Interviewer: A proline in a helix, with a tryptophan on a nearby strand, marks this site on CyaY, an iron-sulfur cluster assembly protein from Burkholderiales.

The target sequence is: MNDLPQTDYLSLADAMLSRVEAAADAVDIDSKREGSVLTLELDNDEKIIINLQAPLQELWLASKSGAHHFRYGAGQWLDTRSGLRFEDLVQQAVRQQGGPLLAPL

The starting nanobody is: QLQLVESGGGLVQAGGSMRLSCAASGSISHYILGWHRQAPGKQRELVAAIGEDNTQYDDSVKGRFTISRDNTKNTVYLQMNSLKVEDTAVYYCARYDPFDFLKRYWGQGTQVTVSS

How do they meet?

Designer: The structures and outcomes here all come from computation, and none from experiment. Numbering runs sequentially along each chain, without an antibody scheme. The binder's Leu46, Ala49, Tyr96 and Phe101 gather around that proline, target Pro55. CDR1 reaches target Trp60, CDR2 faces several charged residues, and the CDR3 backbone hydrogen-bonds to target Asn51 and Gln53.

Interviewer: Is mutating the binder's Ile32 to His a gain or a loss for binding?

Designer: A large predicted loss. This CDR1 isoleucine rests against target Gln53, Leu56 and Trp60, and with histidine the binder cannot be placed reliably. A polar ring probably suits that largely greasy patch poorly.

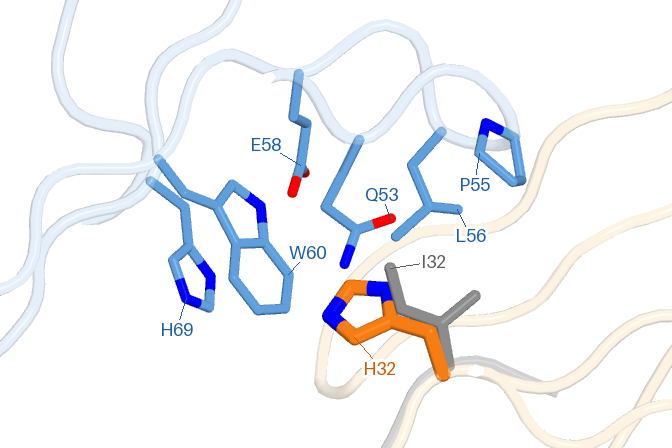
Ile32 to His, overlaid on the earlier pose near target Leu56 and Trp60, with the old side chain gray, the new orange and target residues blue. Here and below, any dashes link polar atoms that lie close in one sampled model; the text goes by what most predictions agree on, which may be fewer bonds.

Interviewer: What happens if we go with Asn54 to Arg?

Designer: Predicted binding improves. In CDR2, asparagine hydrogen-bonds to target Glu58 and touches Arg71. Arginine forms a salt bridge with Glu58 and lies against target His69 and Thr80. That charge pairing and longer reach may outweigh the loss of binder Glu52's salt bridge to target Arg81. This design becomes the running best.

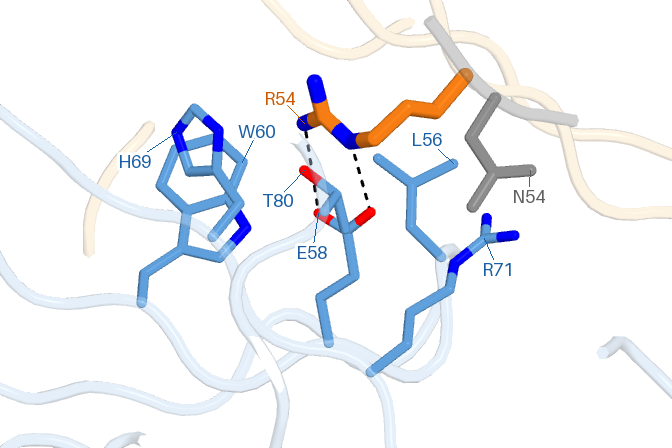
Asn54 to Arg, with target Glu58, His69, Arg71 and Thr80.

Interviewer: Following Phe99 to Tyr, how does the design compare with the running best?

Designer: It is predicted to bind comparably. Either CDR3 ring sits against target Ile49, with a backbone hydrogen bond to Asn51, though binder Phe101 loses touch with target Gln53. The hydroxyl finds no partner, and Phe99 stays.

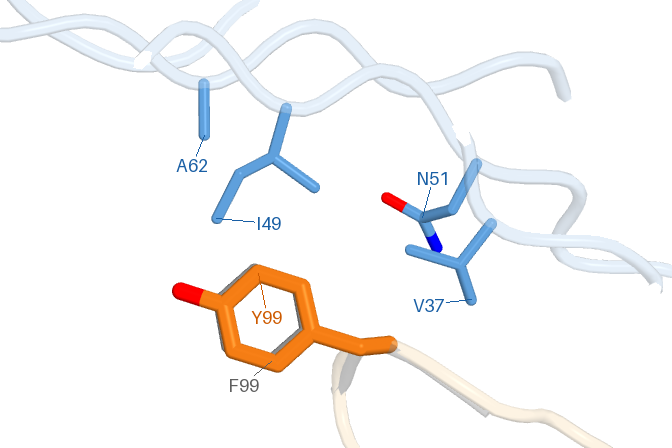
Phe99 to Tyr, with target Val37, Ile49 and Asn51.

Interviewer: And Phe99 to Asp, gain or loss?

Designer: A large loss in the model, with no dependable binding arrangement. Since both aromatic residues serve here, the likely problem is putting a short, charged side chain beside the hydrophobic target Ile49.

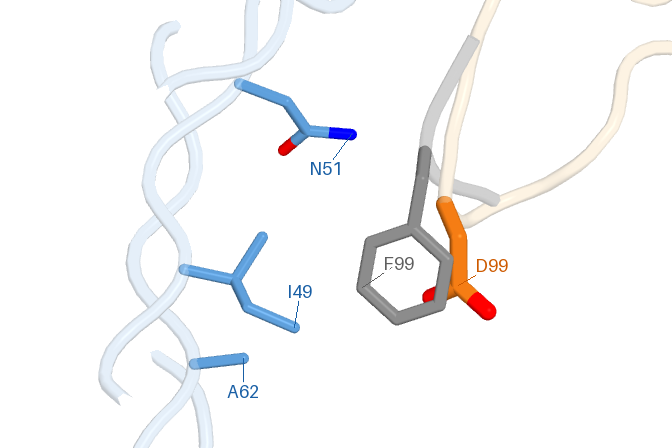
Phe99 to Asp, with target Ile49, Asn51 and Ala62.

Interviewer: What happens with Pro98 to Arg and Phe101 to Tyr together?

Designer: Computed binding improves, and both enter the running best. In CDR3, Arg98 keeps proline's backbone hydrogen bond to target Gln53, though here not the one to Asn51. Tyr101 covers target Ser36 and Leu52 through Pro55, as phenylalanine does. These contacts don't explain the gain, and neither mutation can take the credit alone.

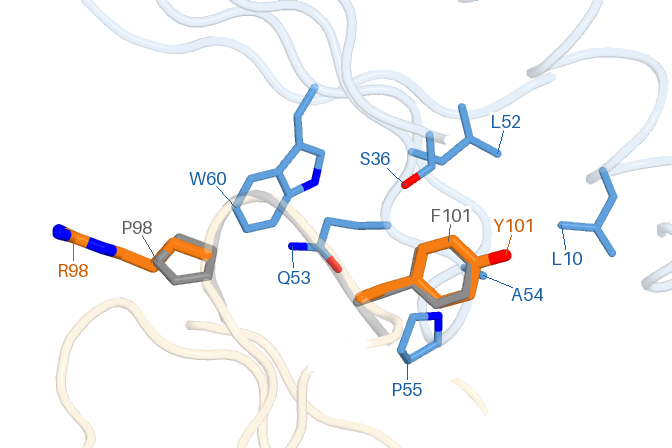
Pro98 to Arg and Phe101 to Tyr, with target Ser36, Gln53, Pro55 and Trp60.

Interviewer: Following Arg54 to Tyr and Tyr96 to Val, how does the binder compare?

Designer: It is predicted to bind far worse, and its placement is uncertain. Tyrosine cannot replace arginine's salt bridge to target Glu58, while valine in CDR3 offers less surface than a ring to target Pro55. Either change, or both, could be responsible.

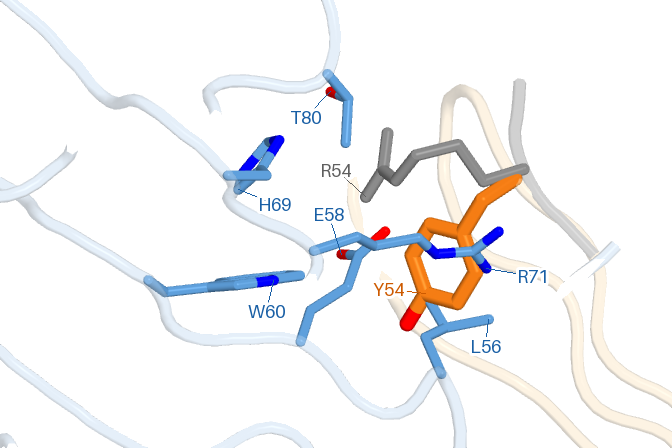
Arg54 to Tyr, overlaid on the earlier pose near target Glu58, His69 and Thr80.

Interviewer: Would you call Ile32 to Ser with Tyr96 to Ile a gain or a loss?

Designer: A large computed loss, with no trustworthy complex. Both side chains shrink, plausibly removing cover from target Leu56 and Trp60 in the first case and Pro55 in the second. Their effects can't be separated.

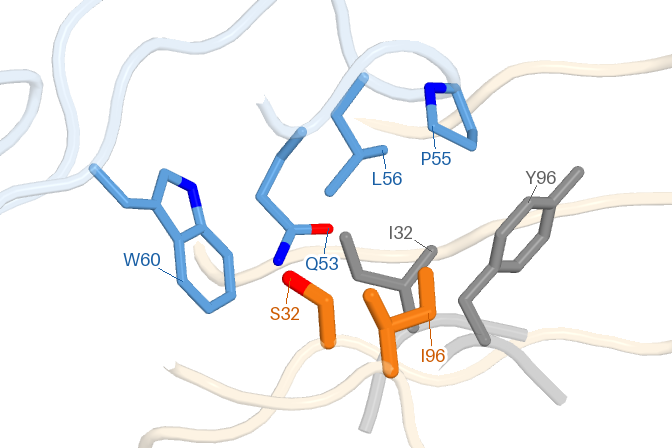
Ile32 to Ser and Tyr96 to Ile, with target Gln53, Pro55, Leu56 and Trp60.

Interviewer: What if we go with Ile32 to Phe alone?

Designer: Predicted binding gets much weaker, and no convincing fit emerges. Phenylalanine is hydrophobic too, so greasiness alone seems insufficient. The space beside target Leu56 and Trp60 probably suits isoleucine's compact, branched shape better than a ring.

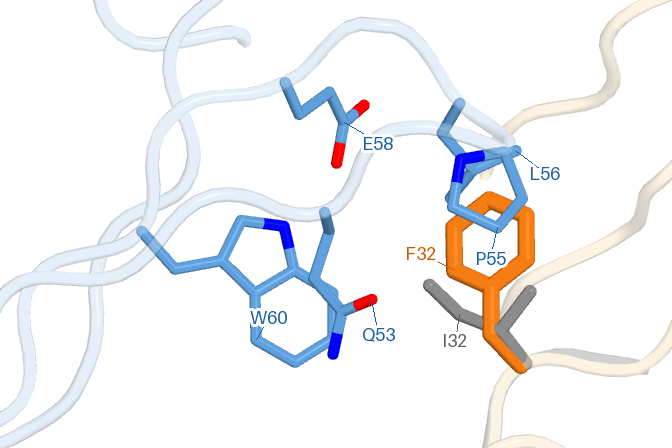
Ile32 to Phe, overlaid on the earlier pose near target Gln53, Leu56 and Trp60.

Interviewer: After Asp53 to Gln and Asp100 to Leu, where does the design stand?

Designer: Far below the running best in predicted binding. In CDR2, glutamine still touches target Arg81 but gives up aspartate's salt bridge. In CDR3, residue 100 only grazes target Ser36 and Val37 either way, with leucine also brushing Glu34. Binder Arg54 shifts its contacts, and Thr55 loses a backbone hydrogen bond to target Arg71. The missing charge pair may matter, but this design doesn't isolate it.

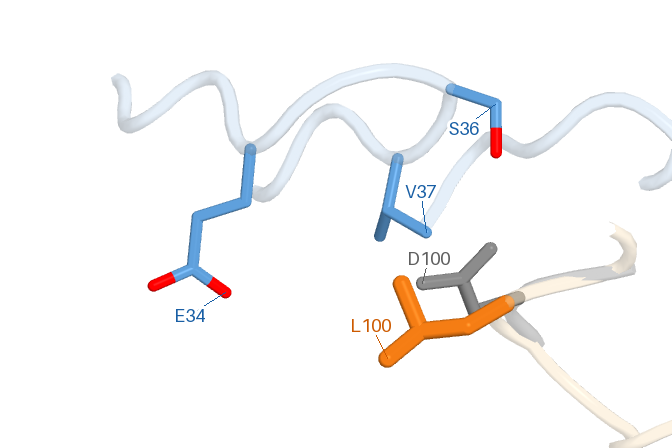
Asp100 to Leu, with target Glu34, Ser36 and Val37.

Interviewer: Is Gln56 to Arg a gain or a loss, in your view?

Designer: A predicted gain. This CDR2 glutamine lies against target Leu56 and Gln57, hydrogen-bonding to the latter. Arginine keeps the packing and trades that bond for one to the target's Pro55 backbone, plus a salt bridge to its Asp3. Its length and charged tip seem to suit both partners. Binder Arg54 also shifts from target His69 toward Arg71 and the Leu56 backbone. This is the new running best.

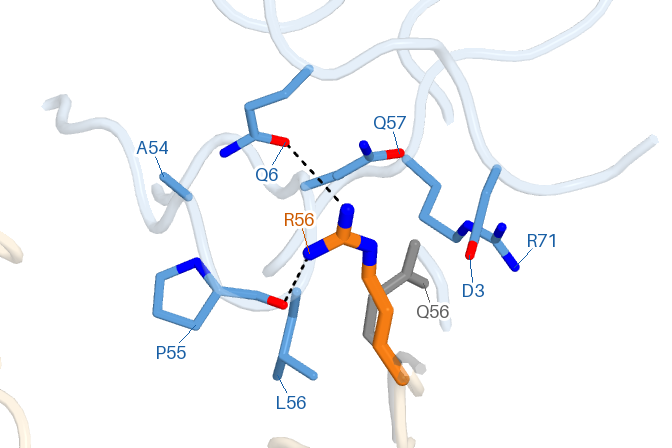
Gln56 to Arg, with target Asp3, Pro55, Leu56 and Gln57.

Interviewer: What happens to binding with Thr55 to Arg?

Designer: It is roughly unchanged in the prediction. Both side chains merely skim target Leu56 from CDR2, so the added charge has no evident partner. Thr55 stays.

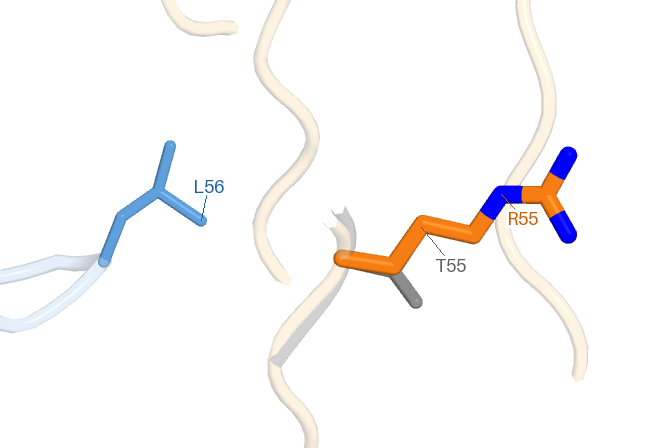
Thr55 to Arg, with target Leu56.

Interviewer: Following Ala49 to His, how does the binder compare?

Designer: It is expected to bind worse. Like this CDR2 alanine, histidine touches target Pro55, and it adds a hydrogen bond to that backbone. But in the binder's framework, Leu46 loses target Pro55 and Lys62 loses its salt bridge to target Asp3. The bulkier ring may push those neighbours away.

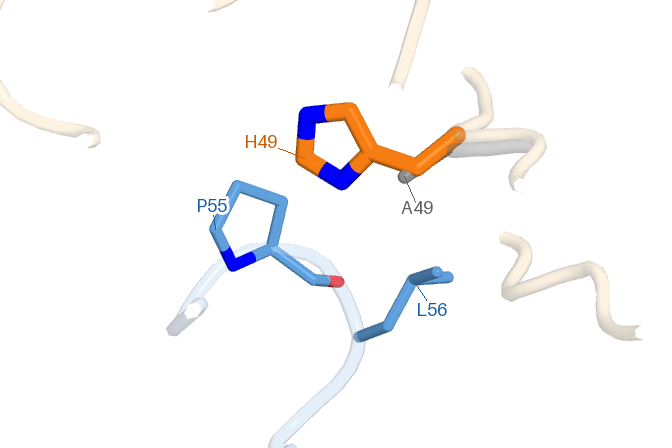
Ala49 to His, with target Pro55 and Leu56.

Interviewer: Is Ile32 to Tyr with Asp53 to Trp a gain or a loss?

Designer: A large predicted loss. Tyrosine leaves target Pro55 but gains hydrogen bonds to Glu58 and His69. Tryptophan forfeits the salt bridge to target Arg81 and hardly reaches it, while binder Arg98 loses its backbone bond to target Gln53. The new bonds apparently fail to repay what the pair disrupts.

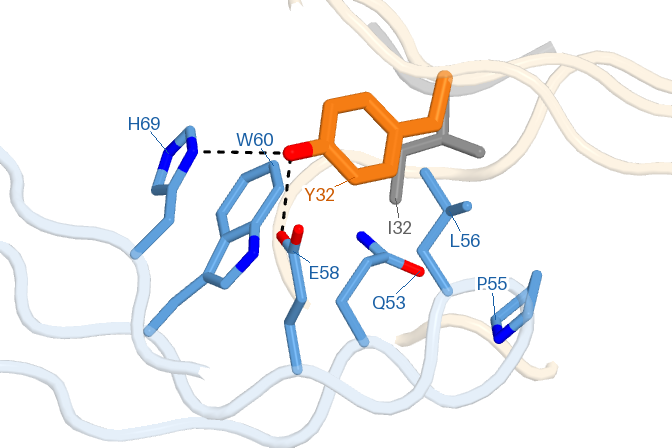
Ile32 to Tyr, with target Leu56, Glu58, Trp60 and His69.

Interviewer: What happens if we combine Arg56 to Gly and Tyr101 to Glu?

Designer: Modelled binding gets much weaker. Glycine loses arginine's links to target Asp3 and Pro55. Glutamate hydrogen-bonds to the target's Ala54 backbone but lacks the ring's contacts with its Ser36 and Pro55. Both mutations take contact away from that proline, so both may contribute.

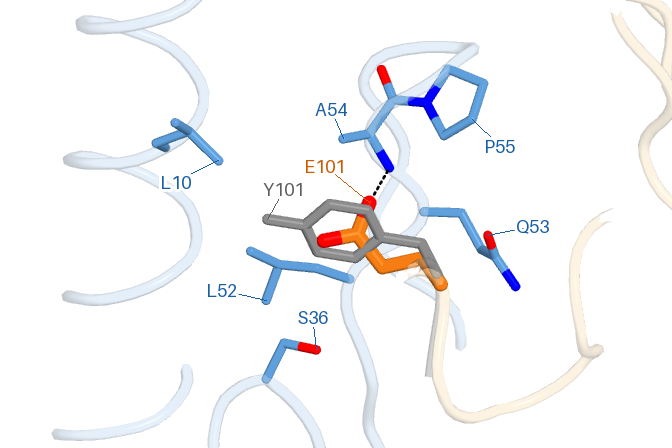
Tyr101 to Glu, with target Ser36, Leu52, Ala54 and Pro55.

Interviewer: With Arg98 to Leu, how does the design compare?

Designer: Its predicted binding is similar, so Arg98 stays. In this comparison both residues hydrogen-bond to target Asn51 and Gln53 through their backbone, which probably explains why the side chain matters little.

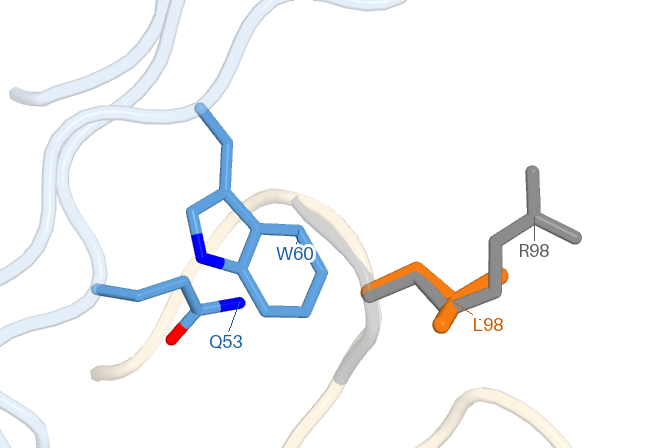
Arg98 to Leu, with target Gln53 and Trp60.

Interviewer: Is His30 to Met with Ile50 to Leu a gain or a loss?

Designer: Seemingly neither; the prediction is a wash. In CDR1, histidine's faint contact with target Trp60 disappears, and in CDR2 either residue 50 just brushes target Leu56. Both positions look peripheral, and neither mutation is kept.

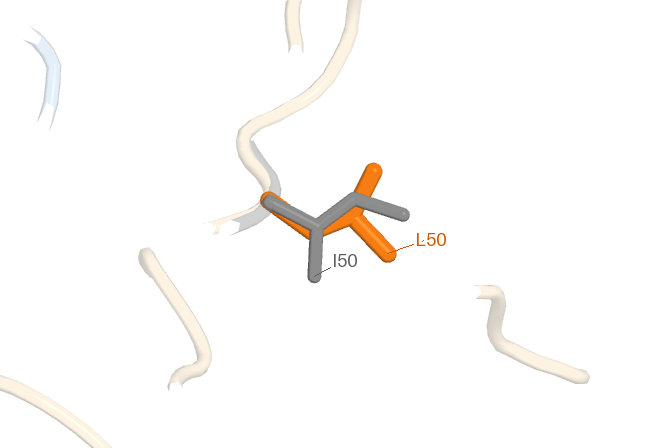
Ile50 to Leu, with no target residue close enough to draw.

Interviewer: What does Glu52 to Asp do to binding?

Designer: Very little, as computed. The shorter CDR2 acid no longer reaches target Arg81, and binder Asp53 loses its bridge there too. Meanwhile binder Arg54 hydrogen-bonds to target His69 and escapes the like charge of Arg71, which regains its bond to the binder's Thr55 backbone. These changes may cancel out. Glu52 stays.

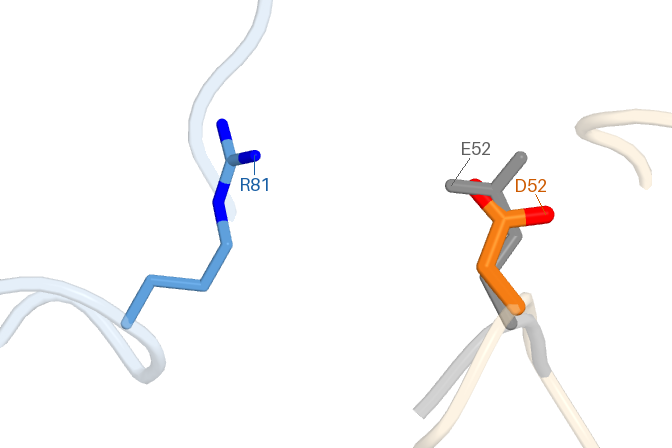
Glu52 to Asp, with target Arg81.

Interviewer: Following Arg56 to Ile, how does the binder compare?

Designer: It is predicted to bind far worse. Isoleucine still lies against target Leu56 and Gln57, but cannot bond to Asp3 or the Pro55 backbone. Binder Arg54 also loses its bridge to target Glu58. Packing alone appears insufficient here.

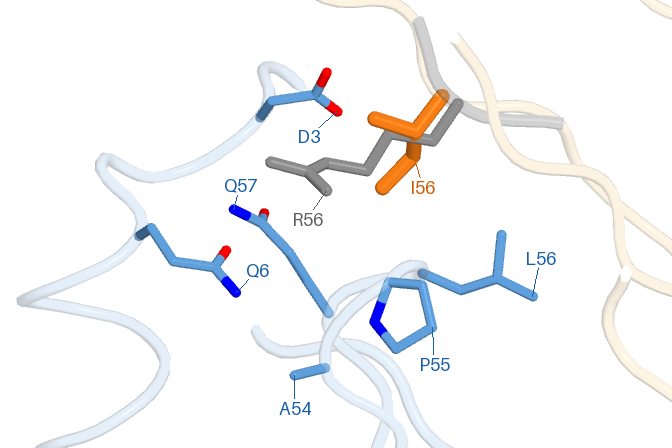
Arg56 to Ile, with target Asp3, Pro55, Leu56 and Gln57.

Interviewer: Is Arg98 to Tyr with Tyr101 to Phe a gain or a loss?

Designer: Neither, by prediction, so the running best stands. Tyr98 keeps the backbone bonds to target Asn51 and Gln53 and adds contact with Trp60, while Phe101 covers the same residues as tyrosine. The hydroxyl at 101 looks dispensable, at least in this pairing.

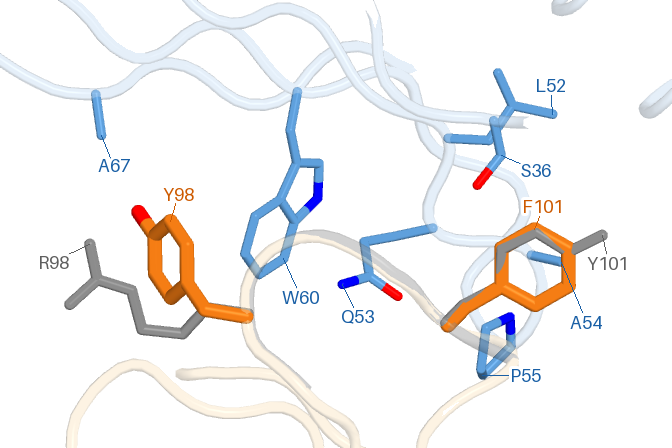
Arg98 to Tyr and Tyr101 to Phe, with target Ser36, Gln53, Pro55 and Trp60.

Interviewer: Which design is best overall?

Designer: The one carrying Asn54 to Arg, Gln56 to Arg, Pro98 to Arg and Phe101 to Tyr. It is predicted to bind far better than the start, with a confidently modelled interface.

Its sequence is: QLQLVESGGGLVQAGGSMRLSCAASGSISHYILGWHRQAPGKQRELVAAIGEDRTRYDDSVKGRFTISRDNTKNTVYLQMNSLKVEDTAVYYCARYDRFDYLKRYWGQGTQVTVSS

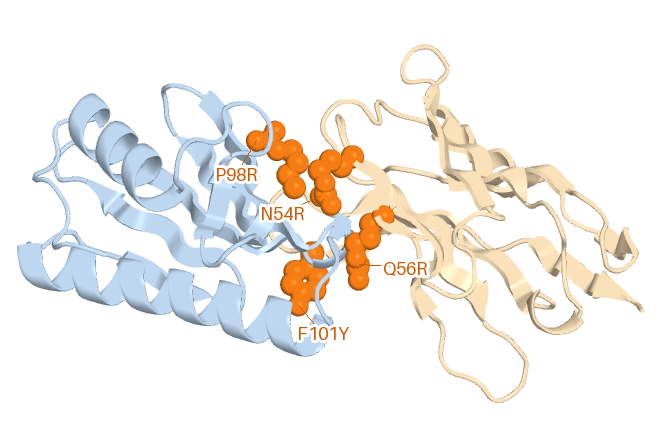
The whole final complex, with the target pale blue, the binder pale orange and side chains that differ from the start as orange spheres.

Interviewer: So what does this target want from a binder?

Designer: The predictions favor close packing around target Pro55, Leu56 and Trp60, supplied by a compact, hydrophobic Ile32, a small Ala49 and framework Leu46. Rings at binder positions 96 and 101 seem useful too, though that evidence comes from paired mutations. An aromatic at 99 suits target Ile49, while the backbone of binder residues 97 to 99 holds target Asn51 and Gln53, leaving room for varied side chains at 98.

Around that core, they favor arginines with acidic partners: binder Arg54 for target Glu58, and binder Arg56 for target Asp3. The binder's acids at 52 and 53 complement target Arg81, although those bridges appear replaceable. They disfavor rings at 32, a bulky histidine at 49, an acid at 99 and losing arginine's charged tip at 56. An extra hydrogen bond is not expected to help if it dislodges the contacts around it.